Redesigning a minibinder for a phosphate transporter protein

The starting design is an 81-residue minibinder that rests its third and fourth helices against a helix and neighbouring loop of its target, the phosphate ABC transporter substrate-binding protein from Sterolibacterium sp. Every structure and outcome here is computed, and none is measured.

Target: MNNHHMKHFRARLALLALLGGLGLSGQVQAEEPIVLVATSRNVPLAQLTARQVADLFLGQSLGELKLRPIDSSDETLRERFYQRVAGLSANRARAVWARLVFATRQMPPLEMSPEEAAQQLLTTGDAITYLYRDRLPKGTKVLLVLP

Starting design: SDEEIRRKLRIFKRRLQALRSNPGSAEARRTYAEVVEFMARNDNPRLRTWGRVLAALQDSDFDPSEAIEAAIVKIEHFLAQ

Backbone model:
């Protein structure tokens, strides 16, 4: 029996022990909260793709669509949102806007608390934001679900 | 108050302008951090939003000279309103 068989056998046993240990310790997973992208009830739009949402929040035009994006001051929520729609960290998304400072006078999405953002959906006709599912007020419209 | 905020922003703008010749210096980095923290912790949502945008440049490969100019530009835009 050559040394290659013994090396592969030892490596497989160590891998199985590691996977077994990780499996036992890691079987308890908390459900990740669902994030909803939502707008005001009367907005004539049924849905958006993740790419369209990312474009809107990163200062790109969606043609004649005139929605006002609102960012969250909840950094955990913001991080989840940008990671899922654009593959960016929350700070990387802010840095995108920093590069636009010389090219546009457009304001970045204002950062509001989740509660304030939810009120904007109810009290204006043009807001779009993201919230955890359990924080979305009644009378709004879901445009995209981010698992 | 709004007038006190504007007065502080004018002082900050002058300090940033003086640091244009040494934008990578320790003094420039400390001044930039002080300016963006003042903006990011402000109750005015426009200042807070831009302050957080500019603060994100501290953790990136963004050119220090360009960061100083961006801060000056945004302070000027706010003061013009």
């Amino acid at each position: 029996m050559n040394n290659h068989h013994m090396k592969h056998f030892r490596a497989r046993l160590a891998l199985l022990a590691l996977l077994g240990g990780l499996g036992l310790s890691g079987q308890v997973q908390a459900e990740e909260p669902i994030v909803l992208v939502a707008t005001s009830r009367n907005v004539p739009l049924a849905q958006l793709t993740a790419r369209q949402v990312a474009d809107l929040f990163l200062g790109q035009s969606l043609g004649e669509l005139k929605l006002r994006p609102i960012d969250s001051s909840d950094e955990t929520l913001r991080e989840r949102f940008y990671q899922r729609v654009a593959g960016l960290s929350a700070n990387r998304a802010r840095a995108v806007w920093a590069r636009l400072v010389f090219a546009t006078r457009q304001m970045p999405p204002l950062e509001m608390s989740p509660e304030e953002a939810a009120q904007q959906l109810l009290t204006t006709g043009d807001a779009i934001t993201y919230l955890y599912r359990d924080r979305l007020p009644k009378g709004t419209k879901v445009l995209l679900v981010l698992p | 108050s709004d007038e006190e905020i504007r007065r502080k922003l004018r002082i900050f703008k002058r300090r940033l302008q003086a640091l244009r010749s040494n934008p990578g210096s320790a003094e420039a980095r400390r001044t930039y951090a002080e300016v963006v923290e003042f903006m990011a912790r402000n109750d005015n949502p426009r200042l807070r939003t831009w302050g957080r945008v500019l603060a994100a440049l501290q953790d990136s490969d963004f050119d220090p000279s360009e960061a100083i100019e961006a801060a000056i530009v945004k302070i000027e835009h706010f003061l013009a309103q």

Binder helix 3 lays Trp50, Val53 and Leu57 along a largely nonpolar target surface including Ala98, Val101, Met107 and Pro108, while binder Thr49 and Arg52 hold target Glu111. Helix 4 covers target Phe102. Each mutant carries binder replacements made on the running best, initially the starting design.

Q: Binder Arg46 touches target Met107, and Val53 sits against target Arg94, Trp97 and Ala98. Is Arg46Val with Val53Trp predicted to be deleterious to binding?

A: Yes, and the mutant is dropped. No reliable bound arrangement emerges. Tryptophan may be too large for valine's place, though either replacement could be responsible.

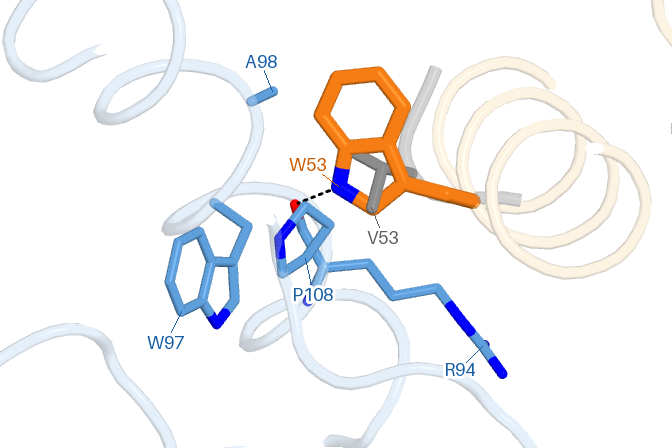
Val53Trp near target Arg94, Trp97, Ala98 and Pro108, with the old side chain gray, the new one orange and the target blue. These views use one predicted model apiece and draw its polar contacts as dashes; a bond that most other predictions lack is treated as absent in the text.

Q: Binder Ser60 has no lasting contact, and Lys74 touches target Val101. Would you expect Ser60Glu with Lys74Arg to help engagement?

A: Yes, it should help greatly, and both are kept. Glu60 forms a salt bridge with target Arg92 and touches Ala95, while Arg74 stays on Val101. The new contacts suggest that position 60 matters more, but neither replacement is tested alone.

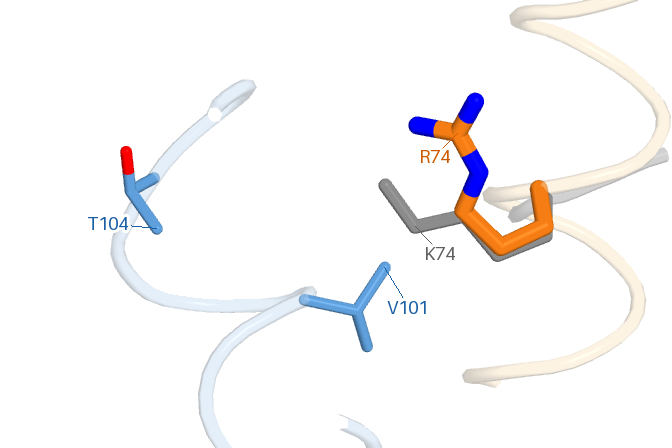
Lys74Arg beside target Val101 and Thr104.

Q: Binder Glu66 lies against target Phe102. Is the Glu66Phe mutant predicted to bind more tightly than the running best?

A: Yes, more tightly, so it takes over. Phe66 reaches target Ala98 and Arg99 as well as Phe102. An aromatic ring probably covers this patch better than a carboxylate, which is costly to remove from water.

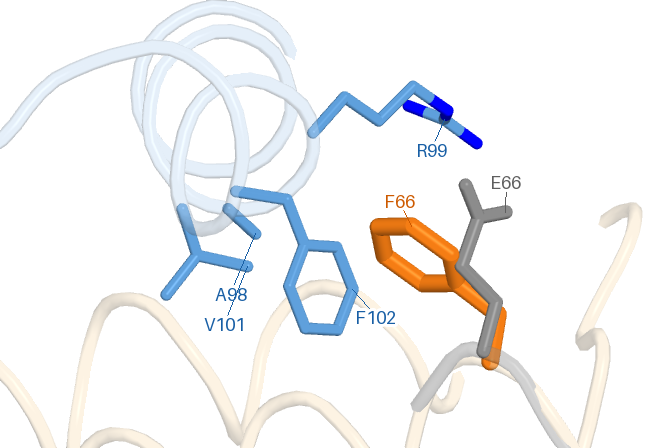
Glu66Phe among target Ala98, Arg99, Val101 and Phe102.

Q: Binder Ala56 nestles against target Asn91, Arg94 and Ala95, and Phe66 spans target Ala98, Arg99 and Phe102. Could you check whether Ala56Phe with Phe66Val makes a better predicted binder?

A: It makes a far poorer one and is discarded. Phe56 finds no new partners, Val66 retains only Phe102, and binder Thr49 and Asp59 lose hydrogen bonds to the target. Lost coverage at 66 and crowding at 56 may both contribute.

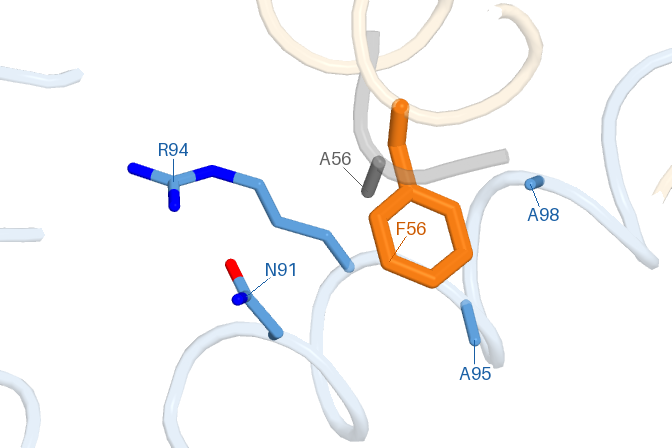
Ala56Phe beside target Asn91, Arg94, Ala95 and Ala98.

Q: Binder Arg52 forms salt bridges with target Glu75 and Glu111, close to the like-charged Arg94, and Leu57 touches target Ala98. Does Arg52His with Leu57Gln leave predicted affinity intact?

A: No, it drops, and the running best stands. His52 hydrogen-bonds to Glu111 but makes neither salt bridge, and Gln57 puts a polar group against Ala98. These changes apparently outweigh new salt bridges from binder Asp61 to target Arg92 and Arg99.

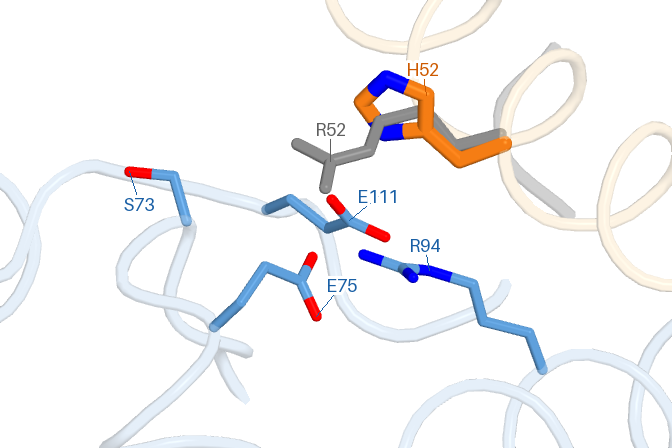
Arg52His among target Ser73, Glu75, Arg94 and Glu111.

Q: Binder Pro45 grazes target Leu110, and Ala70 touches target Val101 and Phe102. Does Pro45Lys with Ala70Val harm modelled binding?

A: No, it is advantageous, and both carry forward. Lys45 lies against target Met112 and forms a salt bridge with Glu116, while Val70 adds target Ala98. An extra charge pair and fuller nonpolar packing could each help.

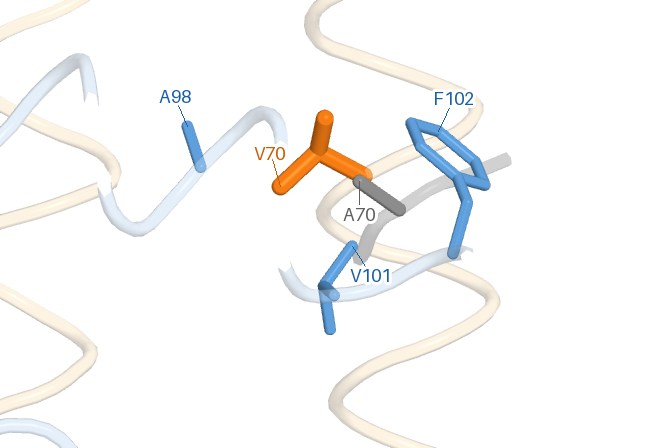
Ala70Val against target Ala98, Val101 and Phe102.

Q: Binder Asp61, in the loop between helices 3 and 4, has no persistent target contact. Would you expect Asp61Ile to aid engagement?

A: No, it should hinder it severely, so Asp61 stays. Ile61 also has no stable partner, and binder Asp59 loses its hydrogen bond to target Asn91. Direct contacts explain little here. Aspartate may shape the loop or complement the target's nearby arginines.

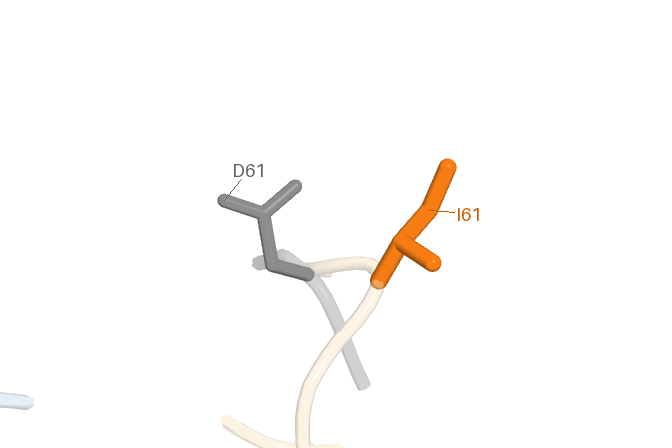
Asp61Ile, with no target residue close enough to draw.

Q: Binder Thr49 touches target Met107, Pro108 and Leu110 and hydrogen-bonds to the backbone of Glu111, while His77 touches target Val101 and Arg105. Does Thr49Lys with His77Ile tighten predicted binding?

A: No, it weakens it greatly and is rejected. The model cannot place this mutant with confidence. Lysine plausibly fits poorly where a short hydroxyl-bearing side chain meets the target loop, but His77Ile may share the blame.

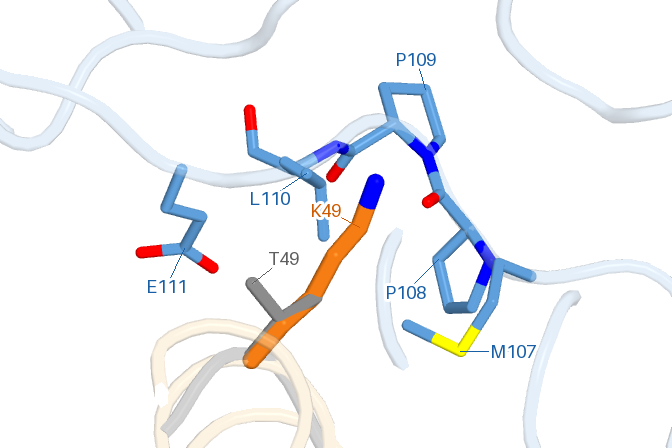
Thr49Lys, overlaid on the earlier design's pose, beside target Met107, Pro108, Pro109, Leu110 and Glu111.

Q: Binder Trp50 contacts target Trp97, Val101, Met107 and Pro108, and His77 rests on target Val101 and Arg105. Is the Trp50Phe, His77Tyr version a better binder in the model?

A: No, it is much poorer and is set aside. Phe50 keeps only Met107 and Pro108, and Tyr77 merely brushes Arg105 and Met107. Both leave Val101, as does binder Val70, suggesting looser packing at the centre.

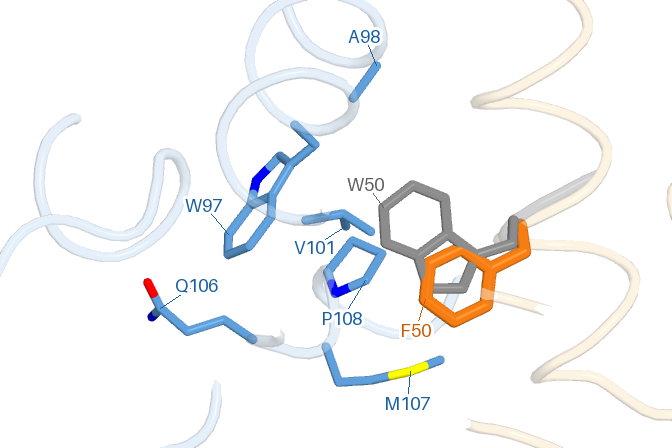
Trp50Phe among target Trp97, Ala98, Val101, Gln106, Met107 and Pro108.

Q: Binder Glu69 touches target Phe102, and Val73 touches both Phe102 and Val101. Does computed affinity survive Glu69Lys with Val73Pro?

A: No, it falls sharply, and neither is retained. Both positions lose their hold on the target. Proline lacks a backbone amide hydrogen and probably distorts helix 4, while the charge reversal's share is unknown.

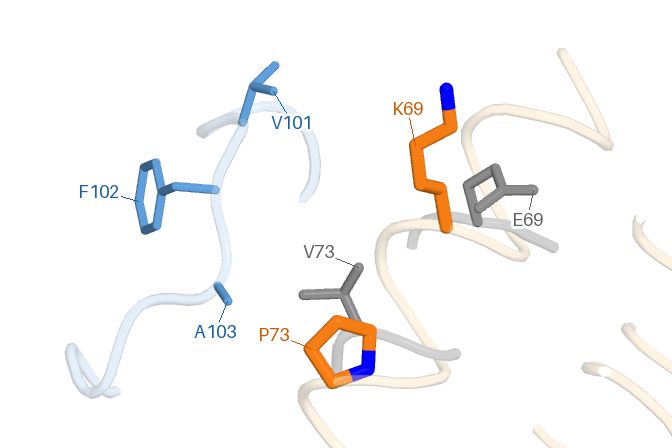
Val73Pro and Glu69Lys near target Val101, Phe102 and Ala103.

Q: Binder Trp50 spans target Trp97, Val101, Met107 and Pro108, and Phe66 covers target Ala98, Arg99 and Phe102. Is Trp50Phe with Phe66Pro predicted to be deleterious?

A: Yes, strongly, and the running best is unchanged. No convincing complex is found. Shrinking two broad aromatic contacts probably removes too much packing, and proline may also disturb helix 4.

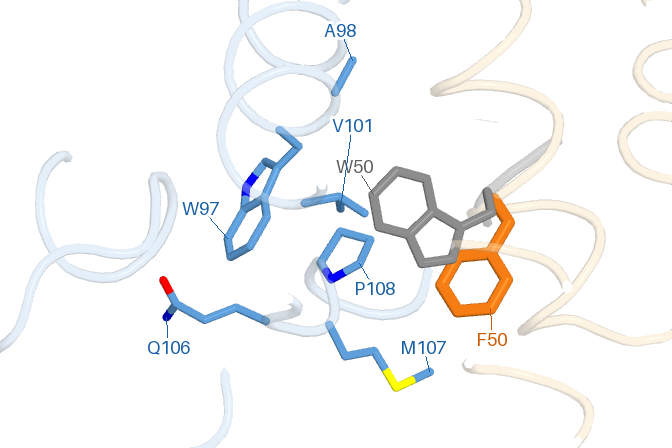
Trp50Phe beside target Trp97, Ala98, Val101, Gln106, Met107 and Pro108.

Q: Binder Arg46 touches target Met107, and Ala56 touches target Asn91 and Arg94. Would you expect Arg46Ala with Ala56Arg to improve engagement?

A: No, it should be a major hindrance, and both are abandoned. The binder's placement becomes uncertain. Arg56 would bring bulk and positive charge beside target Arg94, while Ala46 may be too short to reach the target loop.

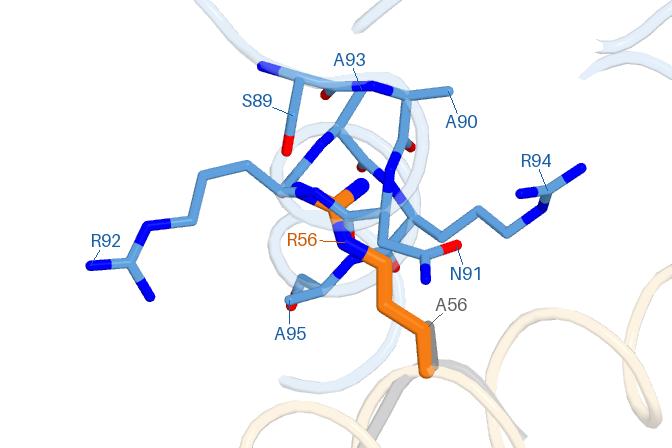
Ala56Arg, overlaid on the earlier design's pose, near target Ser89 through Ala95.

Q: Binder Arg46 lies on target Met107, and Glu60 forms a salt bridge with target Arg92. Is the Arg46Met, Glu60Leu mutant predicted to bind more tightly?

A: Yes, and it becomes the running best. Met46 keeps Met107, Leu60 packs against target Asn91 and Arg92, and binder Phe62 gains target Ala95. The salt bridge thus seems dispensable. Methionine may suit the nonpolar target loop, and leucine can cover the hydrocarbon stem of arginine.

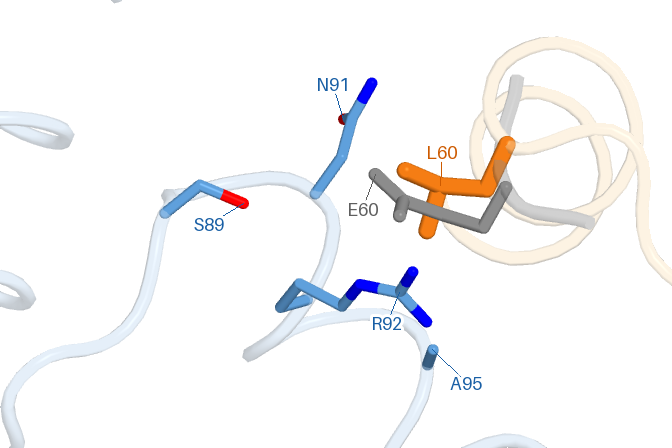
Glu60Leu near target Ser89, Asn91, Arg92 and Ala95.

Q: Binder Leu60 touches target Asn91 and Arg92, while Asp61 has no regular partner. Does Leu60Glu with Asp61Ile give a better predicted binder?

A: No, a far poorer one, which is dropped. Glu60 touches Asn91 without regaining its salt bridge, Ile61 skims target Arg92 and Arg99, and binder Leu57 and Phe62 lose target Ala95. Asp61Ile is already costly alone, so Glu60 need not be the cause.

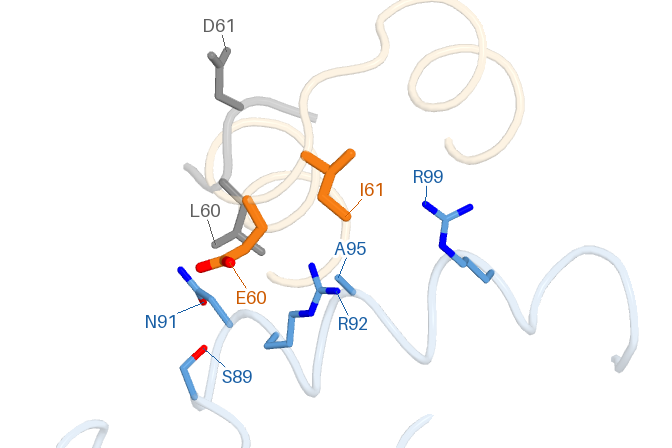
Leu60Glu and Asp61Ile near target Ser89, Asn91, Arg92, Ala95 and Arg99.

Q: Binder Asp61 stands clear of the target, and Val73 touches target Val101 and Phe102. Does Asp61Ile with Val73Ile preserve predicted affinity?

A: No, it drops steeply, and neither is kept. Ile73 has the same partners as valine, Ile61 only grazes target Arg92, and binder Phe62 again loses target Ala95. The recurring Asp61Ile is the likelier cause.

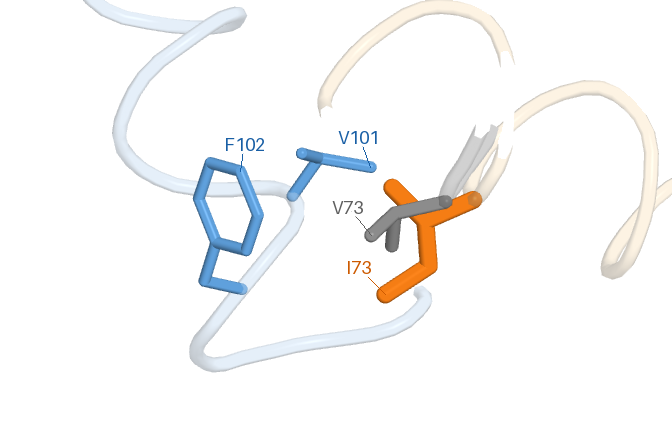
Val73Ile against target Val101 and Phe102.

Q: Binder Asp59 lightly touches target Asn91, and Arg74 rests on target Val101. Is Asp59Glu with Arg74Phe deleterious to modelled binding?

A: No, it is advantageous, and both are adopted. Glu59 still just brushes Asn91, whereas Phe74 covers target Val101, Met107 and Pro108. Binder Met46 shifts to target Leu110, and Trp50 gives up target Trp97. The ring's wider nonpolar contact is the likely benefit, though it is not isolated.

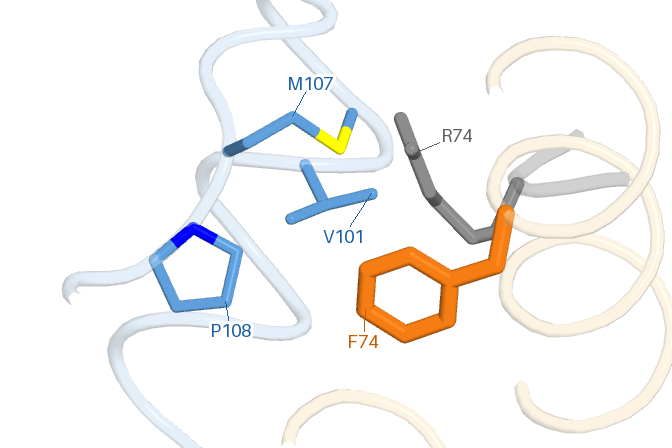
Arg74Phe against target Val101, Met107 and Pro108.

This mutant is the best design overall, with a confidently modelled interface and far better predicted binding than the start. It carries Pro45Lys, Arg46Met, Asp59Glu, Ser60Leu, Glu66Phe, Ala70Val and Lys74Phe.

Final design: SDEEIRRKLRIFKRRLQALRSNPGSAEARRTYAEVVEFMARNDNKMLRTWGRVLAALQELDFDPSFAIEVAIVFIEHFLAQ

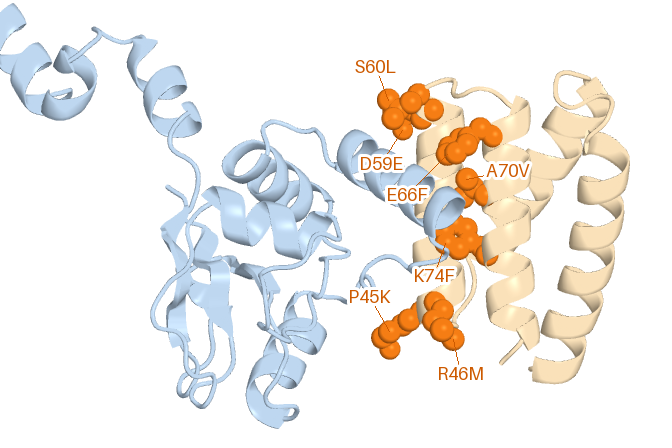
The final complex, with the target pale blue, the binder pale orange and side chains that differ from the start as orange spheres.

The predictions favor a nonpolar binder face over target Ala98, Val101, Phe102, Met107 and Pro108, with aromatic Trp50, Phe66 and Phe74 surrounded by aliphatic Val53, Leu57, Val70 and Val73. Binder Met46 and Leu60 extend that face. Around it, they favor Thr49 hydrogen-bonding to the backbone of target Glu111, positive side chains at binder 45 and 52 for target Glu116 and Glu111, and a negative one, Glu76, for target Arg105. Binder Asp61 is worth keeping despite its lack of direct contact.

The predictions argue most clearly against isoleucine at binder 61. On the weaker evidence of paired replacements, they also discourage bulk at 49, 53 or 56, smaller side chains at 50 or 66, and proline in helix 4.